# Designing an Antibody Fv Against Phosphoribosylglycinamide Formyltransferase: Polar and Greasy Loops Side by Side

The target is phosphoribosylglycinamide formyltransferase, an enzyme of purine biosynthesis. The binder is an antibody Fv, a heavy chain (H:) paired with a light chain (L:). Every structure and every binding outcome below is computed, not measured, so whether any of these designs really binds is unknown.

Target sequence: MSLRVAILLSGSGSNMAALADSMTGLHPARPCLVLSNVPGAGGLERAAERDIPTATVDHRPFKGDRAAFEAALQDRLVEAAPDLVCLAGFIRILTAPFIASWEGRMLNIHPSLLPKYRGLDTHARALAAGDIEAGCTVHEVTAELDDGPILGQARVPIRPGDTPDSLAARVLKAEHELYPSVLRRVAEGERSPLLLG

Starting design: VH: QVQLQQSGPELVRPGVSVKISCKGSGHTSIYSEMHWVRQSHVKSLEWIGVIYIFVGVTNYNQRFKGKATMTVDKSSSTAYLELARLTSEDSAIYYCSRTPTDGDVPMEYWGQGTTLTVSS VL: DIMLTQSPLSLPVSLGDQASISCRSSQGLTGSSGVSPLEWYLQKPGQSPKLLIYKVSTRFSGVPDRFSGSGSGTDFILKISRVEAEDLGVYYCFQILTLQQTFGGGTKLEIK

Numbering is sequential along each chain. Residues with an H: or L: prefix belong to the binder; those without one belong to the target.

The site poses a mixed chemical problem. It is built mostly from loops, and it crowds basic side chains (Arg60, Lys63, Arg66, Arg92) beside greasy ones (Val38, Pro39, Pro61, Phe62, Ile91, Ile93, Leu120). A binder must offer negative charge or hydrogen bonds to the first group and nonpolar surface to the second, often from neighboring positions.

In the starting model, H:Tyr52 lies across Val38, Pro39, His59 and Arg60, and also hydrogen-bonds to Arg60. H:Glu33 hydrogen-bonds to His59, and H:Asp102 forms a salt bridge with Arg66. This design is the first incumbent, the running best against which each variant is compared.

## H:Y52F, H:D102A and L:P37I

For H:Y52F, H:D102A and L:P37I together, the model expects binding to fall, and by a large margin. The incumbent stays.

H:Tyr52, in CDR-H2, combines ring packing with a hydrogen bond to Arg60; phenylalanine keeps the ring but lacks the hydroxyl. H:Asp102, in CDR-H3, pairs with Arg66, and alanine has no charge to offer. L:Pro37, in CDR-L1, makes only slight contact with Pro61. Losing polar partners for two arginines probably hurts, but the three edits cannot be separated, and the variant has no reliable predicted pose to inspect.

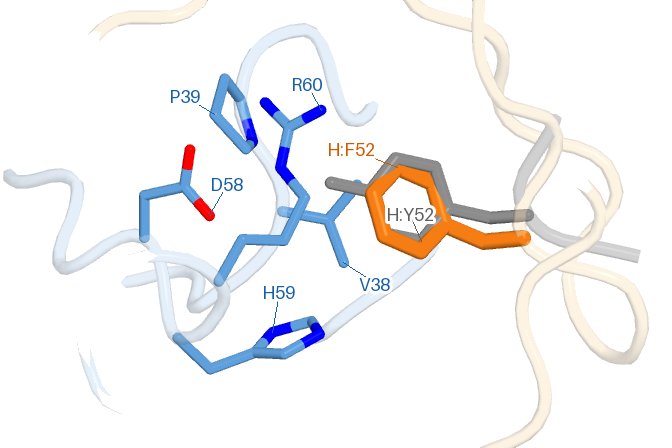
Close-up of H:Y52F, with the old side chain gray, the new one orange and target residues Val38, Pro39, Asp58, His59 and Arg60 blue. Only one of the repeated predictions is pictured each time, with dashes for its possible hydrogen bonds; a bond that most other predictions lack is treated as absent in the text.

## H:P106I

After H:P106I, the binder is predicted to show a large loss in affinity relative to the running best. The incumbent is unchanged.

H:Pro106 sits late in CDR-H3 and grazes Lys63. Isoleucine packs more fully on that lysine, yet the whole pose shifts. H:Tyr31 gains packing on Arg92 and Ile93, and H:Ile30 on Leu120, while the backbone hydrogen bonds from H:Pro100 and H:Thr101 to Lys63 disappear, as does H:Val57's packing on Gly40. The likely lesson is that a better local contact does not pay if it costs polar contacts elsewhere.

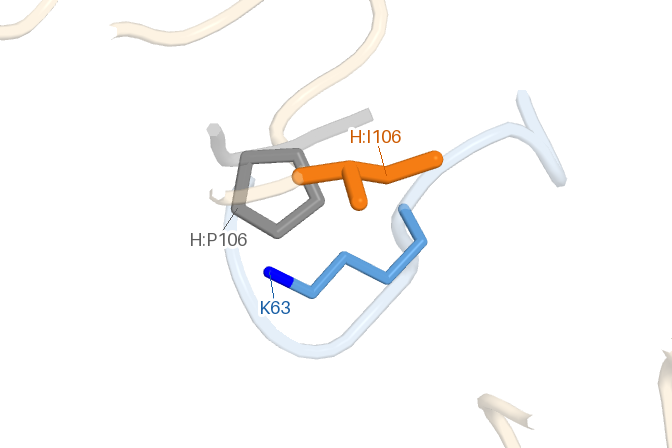
Close-up of H:P106I, with target residue Lys63 drawn.

## H:E33H

The short version for H:E33H: likely much worse binding. The starting design remains the incumbent.

H:Glu33, in CDR-H1, hydrogen-bonds to His59 in a neighborhood that also holds Arg60 and Lys63. Histidine can still hydrogen-bond, but it gives up the negative charge, which is a plausible reason for the drop. The model settles on no trustworthy arrangement for this variant, so its new contacts cannot be read.

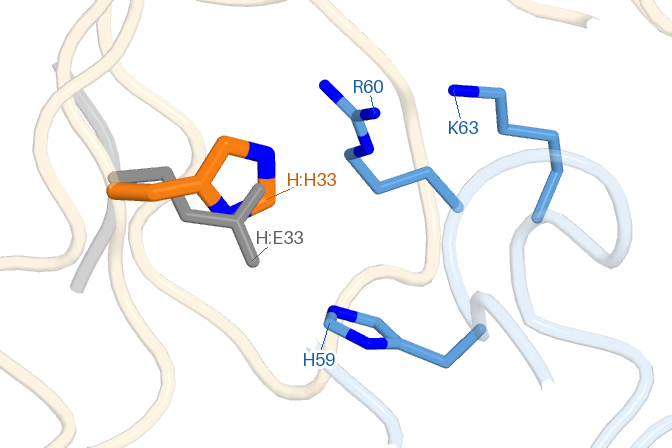
Close-up of H:E33H, with target residues His59, Arg60 and Lys63 drawn.

## H:Y52D, H:P100S and H:P106F

Carrying H:Y52D, H:P100S and H:P106F, the complex with the target is predicted to be far less stable than the running best. None of the three is kept.

Aspartate at H:52 could attract Arg60, but it is small and has no ring to cover Val38 and Pro39. In CDR-H3, H:Pro100 offers a backbone hydrogen bond to Lys63, and H:Pro106 only skims the same lysine. The lost aromatic surface is a reasonable suspect, though this combination cannot single it out, and its modelled pose is too uncertain to help.

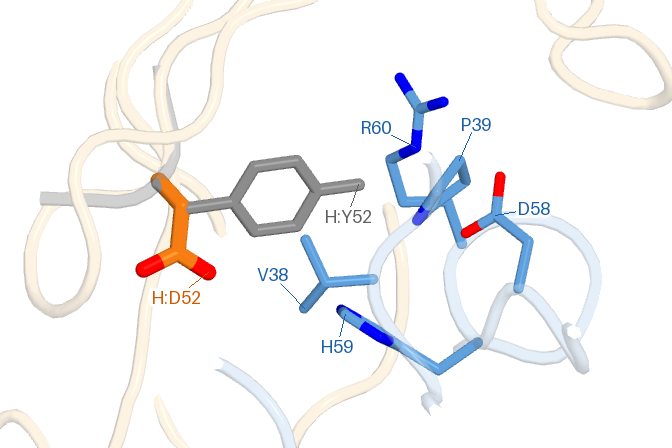
Close-up of H:Y52D, with the variant laid onto the earlier design's pose and target residues Val38, Pro39, Asp58, His59 and Arg60 drawn.

## H:Y52R

So, the H:Y52R variant versus the running best: the variant is predicted to bind far weaker. The incumbent holds its place.

This edit stands alone, so the result belongs to position H:52. Arginine is long and can hydrogen-bond, but it replaces a neutral aromatic ring with a positive charge right beside Arg60. Repulsion between like charges, together with the lost ring, probably explains the fall. No dependable pose emerges to show where the new side chain goes.

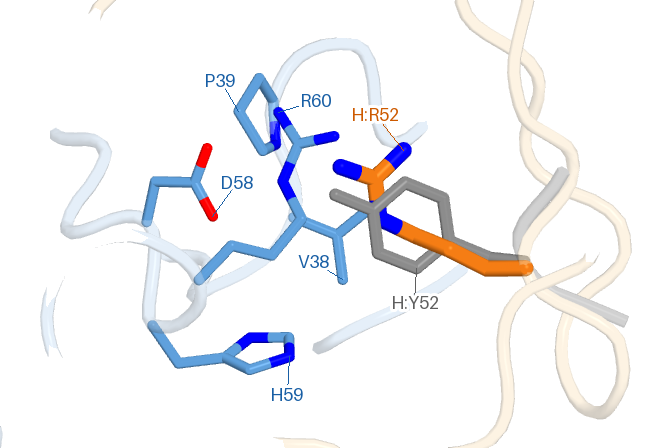
Close-up of H:Y52R, with target residues Val38, Pro39, Asp58, His59 and Arg60 drawn.

## L:I96K

With L:I96K, the predicted hold of the binder on the target loosens greatly. The edit is dropped.

L:Ile96 lies in CDR-L3, where it makes light contact with Arg60 and Pro61. Lysine swaps a nonpolar side chain for a positive one, in a patch that already contains Arg60 and Lys63. Charge repulsion is the likely cause, although the predicted pose is too unsettled to confirm it. Even a position with modest contacts can be sensitive to the wrong charge.

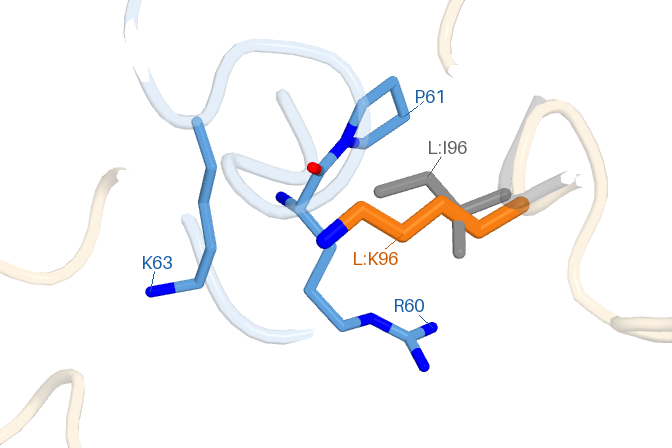
Close-up of L:I96K, with the variant laid onto the earlier design's pose and target residues Arg60, Pro61 and Lys63 drawn.

## H:Y52G

For H:Y52G, the model expects binding to fall steeply. The incumbent still has tyrosine here.

Glycine adds no unfavorable charge; it simply removes the side chain. With it go the packing on Val38, Pro39, His59 and Arg60 and the hydrogen bond to Arg60. As a single edit, this implies that the tyrosine side chain itself contributes much of the predicted binding. The model again finds no firm placement for the variant.

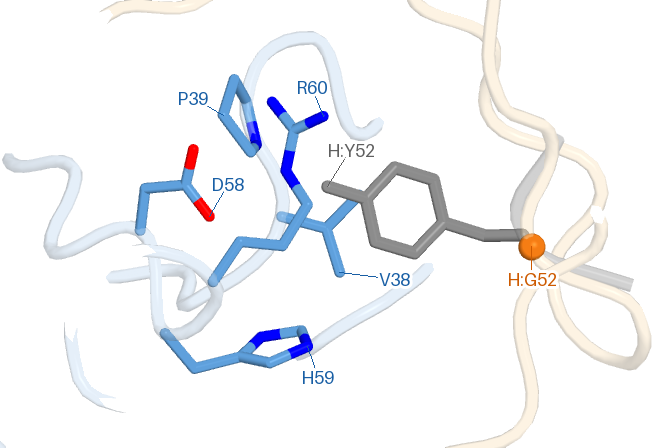
Close-up of H:Y52G, with the variant laid onto the earlier design's pose and target residues Val38, Pro39, Asp58, His59 and Arg60 drawn.

## L:S32N

After L:S32N, the binder is predicted to show rough parity in affinity with the running best. The incumbent is retained.

L:Ser32, in CDR-L1, has no steady contact with the target, and neither does the asparagine that replaces it. Elsewhere, H:Asn59 gains a hydrogen bond to the backbone of Pro39, while H:Val57 loses its packing on Gly40. One polar residue replacing another away from the main contacts would be expected to change little.

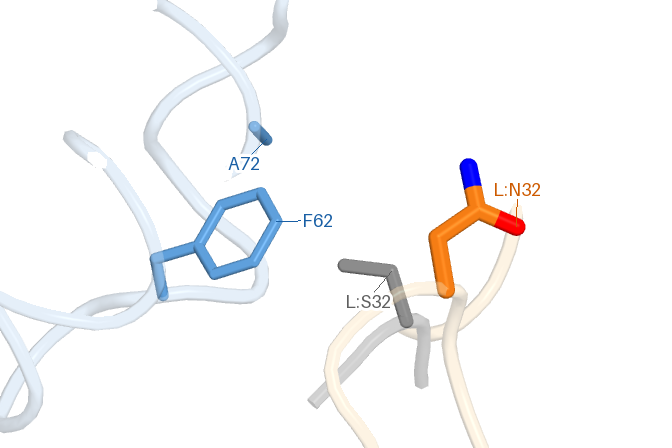
Close-up of L:S32N, with target residues Phe62 and Ala72 drawn.

## H:E33Q

The short version for H:E33Q: likely far worse binding. Glutamate stays in the incumbent.

Glutamine is nearly the same size as glutamate and can still hydrogen-bond, so the main thing lost is the negative charge. Near His59, Arg60 and Lys63, that charge probably matters more than polarity alone, which also fits the result for H:E33H. The inference rests on chemistry, because the variant's pose is not predicted with confidence.

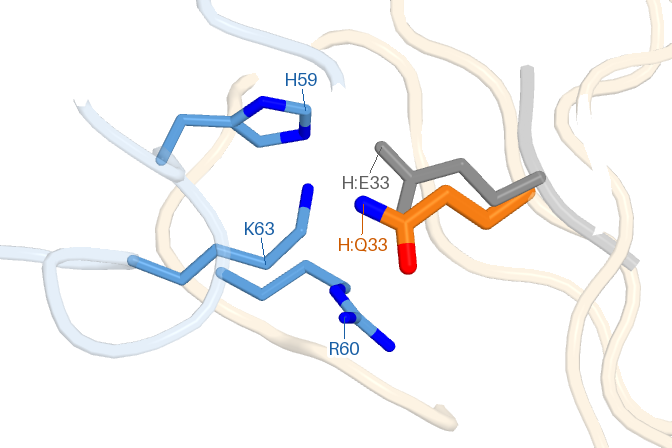
Close-up of H:E33Q, with the variant laid onto the earlier design's pose and target residues His59, Arg60 and Lys63 drawn.

## H:E33D, H:T101E and H:D102E

Carrying H:E33D, H:T101E and H:D102E, the complex with the target is predicted to be about as stable as the running best. The incumbent does not change.

H:Asp33 keeps the acid and its hydrogen bond to His59, and adds packing on Arg60. In CDR-H3, H:Thr101 had packed on His59 and Ile91 and made backbone hydrogen bonds to Lys63 and Arg92; H:Glu101 instead forms a salt bridge with Arg92. H:Glu102 loses every steady contact, including the salt bridge with Arg66. The pose also shifts. Gains and losses seem to offset, but no single edit can be scored.

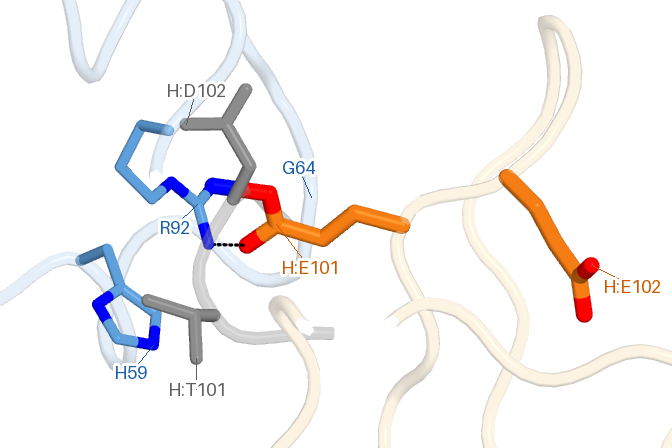
Close-up of H:T101E and H:D102E, with the old binder laid onto the new pose and target residues His59, Gly64 and Arg92 drawn.

## H:T101D

So, the H:T101D variant versus the running best: the variant is predicted to bind tighter. It becomes the new incumbent, and H:Asp101 is carried forward.

The contacts do not fully explain this. H:Asp101 has no steady target contact of its own, whereas threonine had several. H:Ile30 now packs on Leu120, H:Tyr31 on Ile93 and H:Glu33 on Arg60. Against that, H:Pro100 loses its backbone hydrogen bond to Lys63, and H:Asp102 loses two hydrogen bonds. A negative charge facing a basic surface may help without a fixed partner, but that is only an inference.

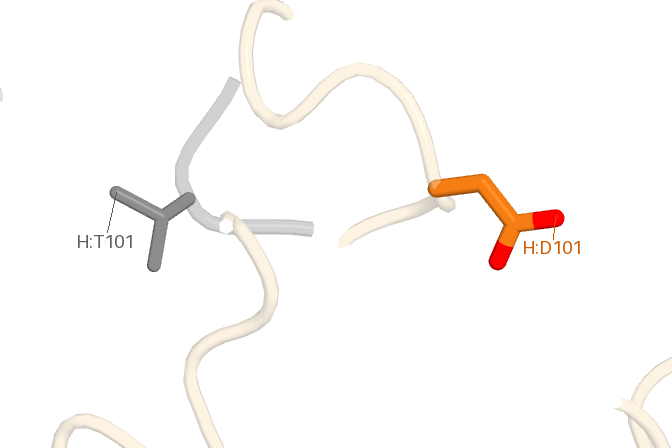
Close-up of H:T101D, with the old binder laid onto the new pose and no target residue close enough to be drawn.

## H:P106I on the H:Asp101 background

With H:P106I, now made alongside H:Asp101, the predicted hold of the binder on the target tightens. The variant becomes the incumbent, with both edits in place.

H:Ile106 replaces a grazing contact with packing on Lys63 and Gly64. L:Glu39 gains a salt bridge with Lys63, and L:Gln101 a hydrogen bond to Arg60. The costs are H:Glu33's salt bridge with Lys63 and a backbone hydrogen bond between H:Asp104 and Gly64. The same edit was predicted to be harmful on the starting design, so its value depends on its surroundings. Here, new polar contacts to basic residues probably help cover the losses.

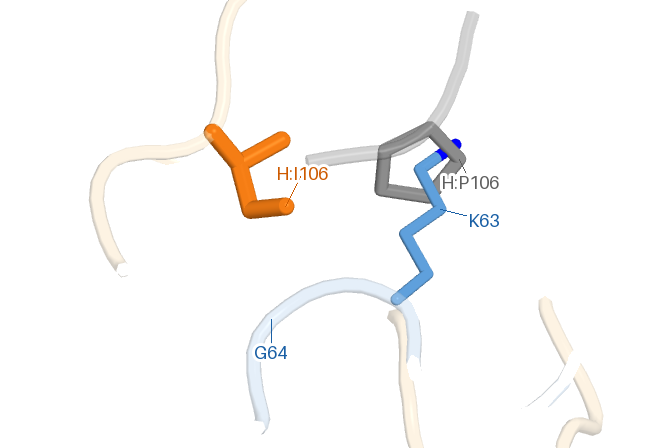
Close-up of H:P106I, with the old binder laid onto the new pose and target residues Lys63 and Gly64 drawn.

## H:I30R, L:G31L and L:L97F

For H:I30R, L:G31L and L:L97F together, the model expects binding to fall. The incumbent stands.

H:Ile30, in CDR-H1, packs on Ile91 and Leu120; arginine keeps only Leu120. L:Leu31, in CDR-L1, gains packing on Pro61 and Phe62 where glycine had nothing to offer. L:Phe97, in CDR-L3, touches Pro61 as lightly as leucine did. H:Asp102 regains a salt bridge with Arg66, but L:Glu39 loses its own with Lys63, a plausible part of the cost. The edits cannot be judged one by one.

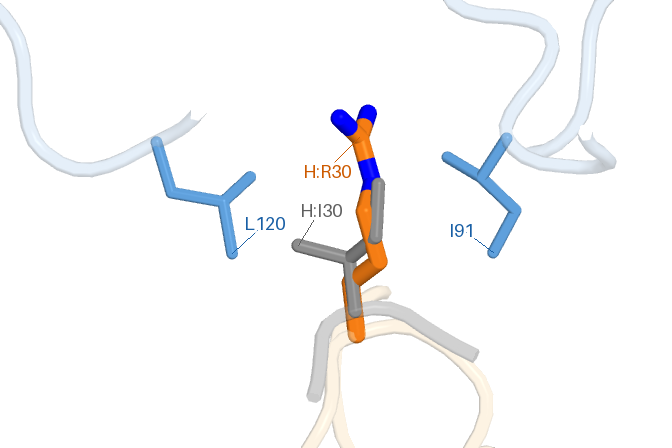
Close-up of H:I30R, with target residues Ile91 and Leu120 drawn.

## H:I30R, H:Y52H and H:P100E

After H:I30R, H:Y52H and H:P100E, the binder is predicted to show a large loss in affinity relative to the running best. All three are set aside.

In the incumbent, H:Tyr52 packs on Val38 and His59 and hydrogen-bonds to Arg60, H:Ile30 packs on Ile91 and Leu120, and H:Pro100 has no steady contact. Histidine has a smaller, more polar ring than tyrosine, so it probably covers the nonpolar surface less well. That would fit the earlier results at H:52, but the combination does not prove it, and no credible pose is available.

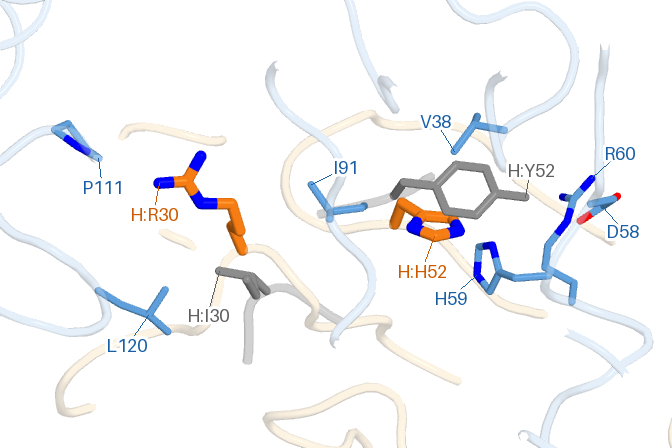
Close-up of H:Y52H and H:I30R, with target residues Val38, Asp58, His59, Arg60, Ile91, Pro111 and Leu120 drawn.

## H:I30R, H:P100E and L:G31L

The short version for H:I30R, H:P100E and L:G31L: likely better binding. All three edits enter the incumbent, joining H:Asp101 and H:Ile106.

H:Arg30 now hydrogen-bonds to the backbone of Ile91 and packs on Ile93 and Leu120. L:Leu31 packs on Pro61 and Phe62, a natural match of nonpolar surfaces. H:Glu100 has no steady contact. H:Tyr52 gains packing on Arg60, while H:Asp101 and L:Tyr54 gain packing on Lys63. H:Tyr31 lets go of Ile91 and Ile93, and L:Lys55 loses a hydrogen bond to the backbone of Gly64. The gain belongs to the set, not to any one member.

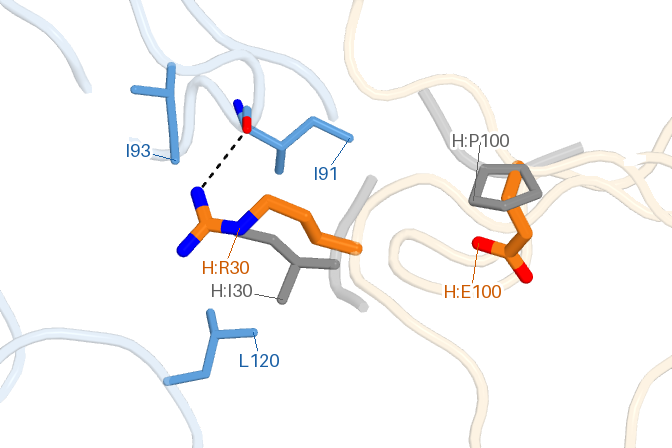
Close-up of H:I30R and H:P100E, with target residues Ile91, Ile93 and Leu120 drawn.

## H:T58P

Carrying H:T58P, the complex with the target is predicted to be about as stable as the running best. Threonine is kept.

H:Thr58, in CDR-H2, has no steady target contact, and neither does proline. Nearby, H:Val50 gains packing on Arg60, and H:Tyr52 gains packing on Pro39 and a hydrogen bond to Asp58. L:Tyr54 loses its packing on Lys63. These extra contacts bring no clear predicted benefit, and the contacts do not show why.

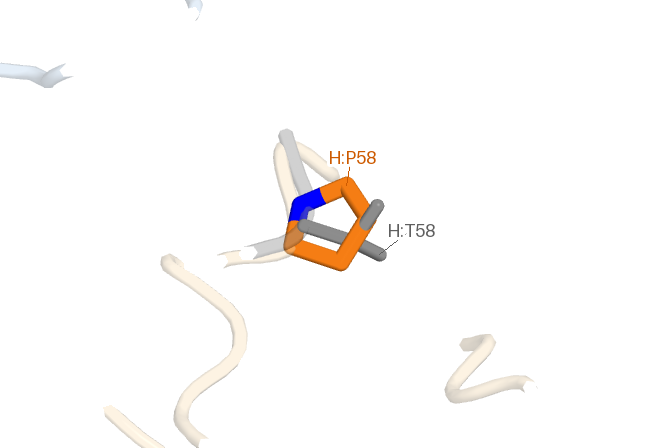
Close-up of H:T58P, with no target residue close enough to be drawn.

## The final design

The overall best is the starting design plus H:T101D, H:P106I, H:I30R, H:P100E and L:G31L. It is predicted to bind far better than the start, with a confidently modelled interface.

Final design: VH: QVQLQQSGPELVRPGVSVKISCKGSGHTSRYSEMHWVRQSHVKSLEWIGVIYIFVGVTNYNQRFKGKATMTVDKSSSTAYLELARLTSEDSAIYYCSRTEDDGDVIMEYWGQGTTLTVSS VL: DIMLTQSPLSLPVSLGDQASISCRSSQGLTLSSGVSPLEWYLQKPGQSPKLLIYKVSTRFSGVPDRFSGSGSGTDFILKISRVEAEDLGVYYCFQILTLQQTFGGGTKLEIK

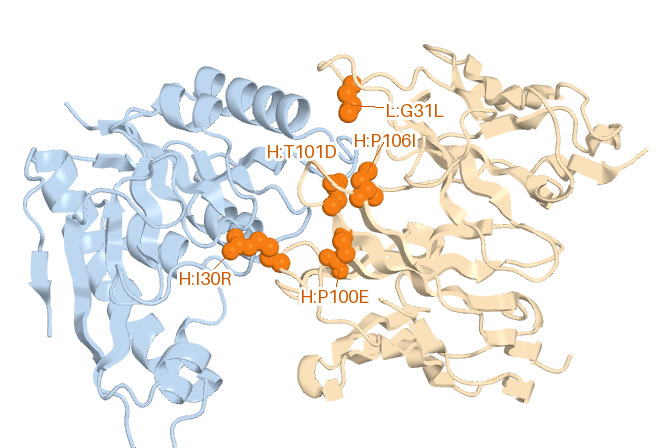
The whole final complex, with the target pale blue, the binder pale orange and the side chains that differ from the start shown as orange spheres.

## What this target wants from a binder

The predictions favor keeping tyrosine at H:52. Arginine and glycine each fail there alone, and phenylalanine, aspartate and histidine all appear in failing combinations. The position seems to want an aromatic ring that can also hydrogen-bond to Arg60.

At H:33 they favor an acid. Glutamate serves well, histidine and glutamine do not, and aspartate is tolerated in a combination. Aspartate at H:101 is favored on its own evidence, while glutamate there was tested only alongside other edits. In the final model, H:Asp101 reaches Lys63, Gly64 and Arg92, H:Asp104 pairs with Arg66, and L:Glu39 pairs with Lys63.

Nonpolar side chains suit the greasy patches: L:Leu31 against Pro61 and Phe62, and isoleucine at L:96, near Arg60 and Pro61. Isoleucine at H:106 is favored only once H:Asp101 is present. Arginine at H:30 and glutamate at H:100 belong to the best design, but both also appear in failing sets, so their separate value remains open.

Above all, the predictions advise against adding positive charge beside Arg60 and Lys63, removing the acid at H:33, or trading away the ring at H:52. They also favor retesting an edit when its surroundings change.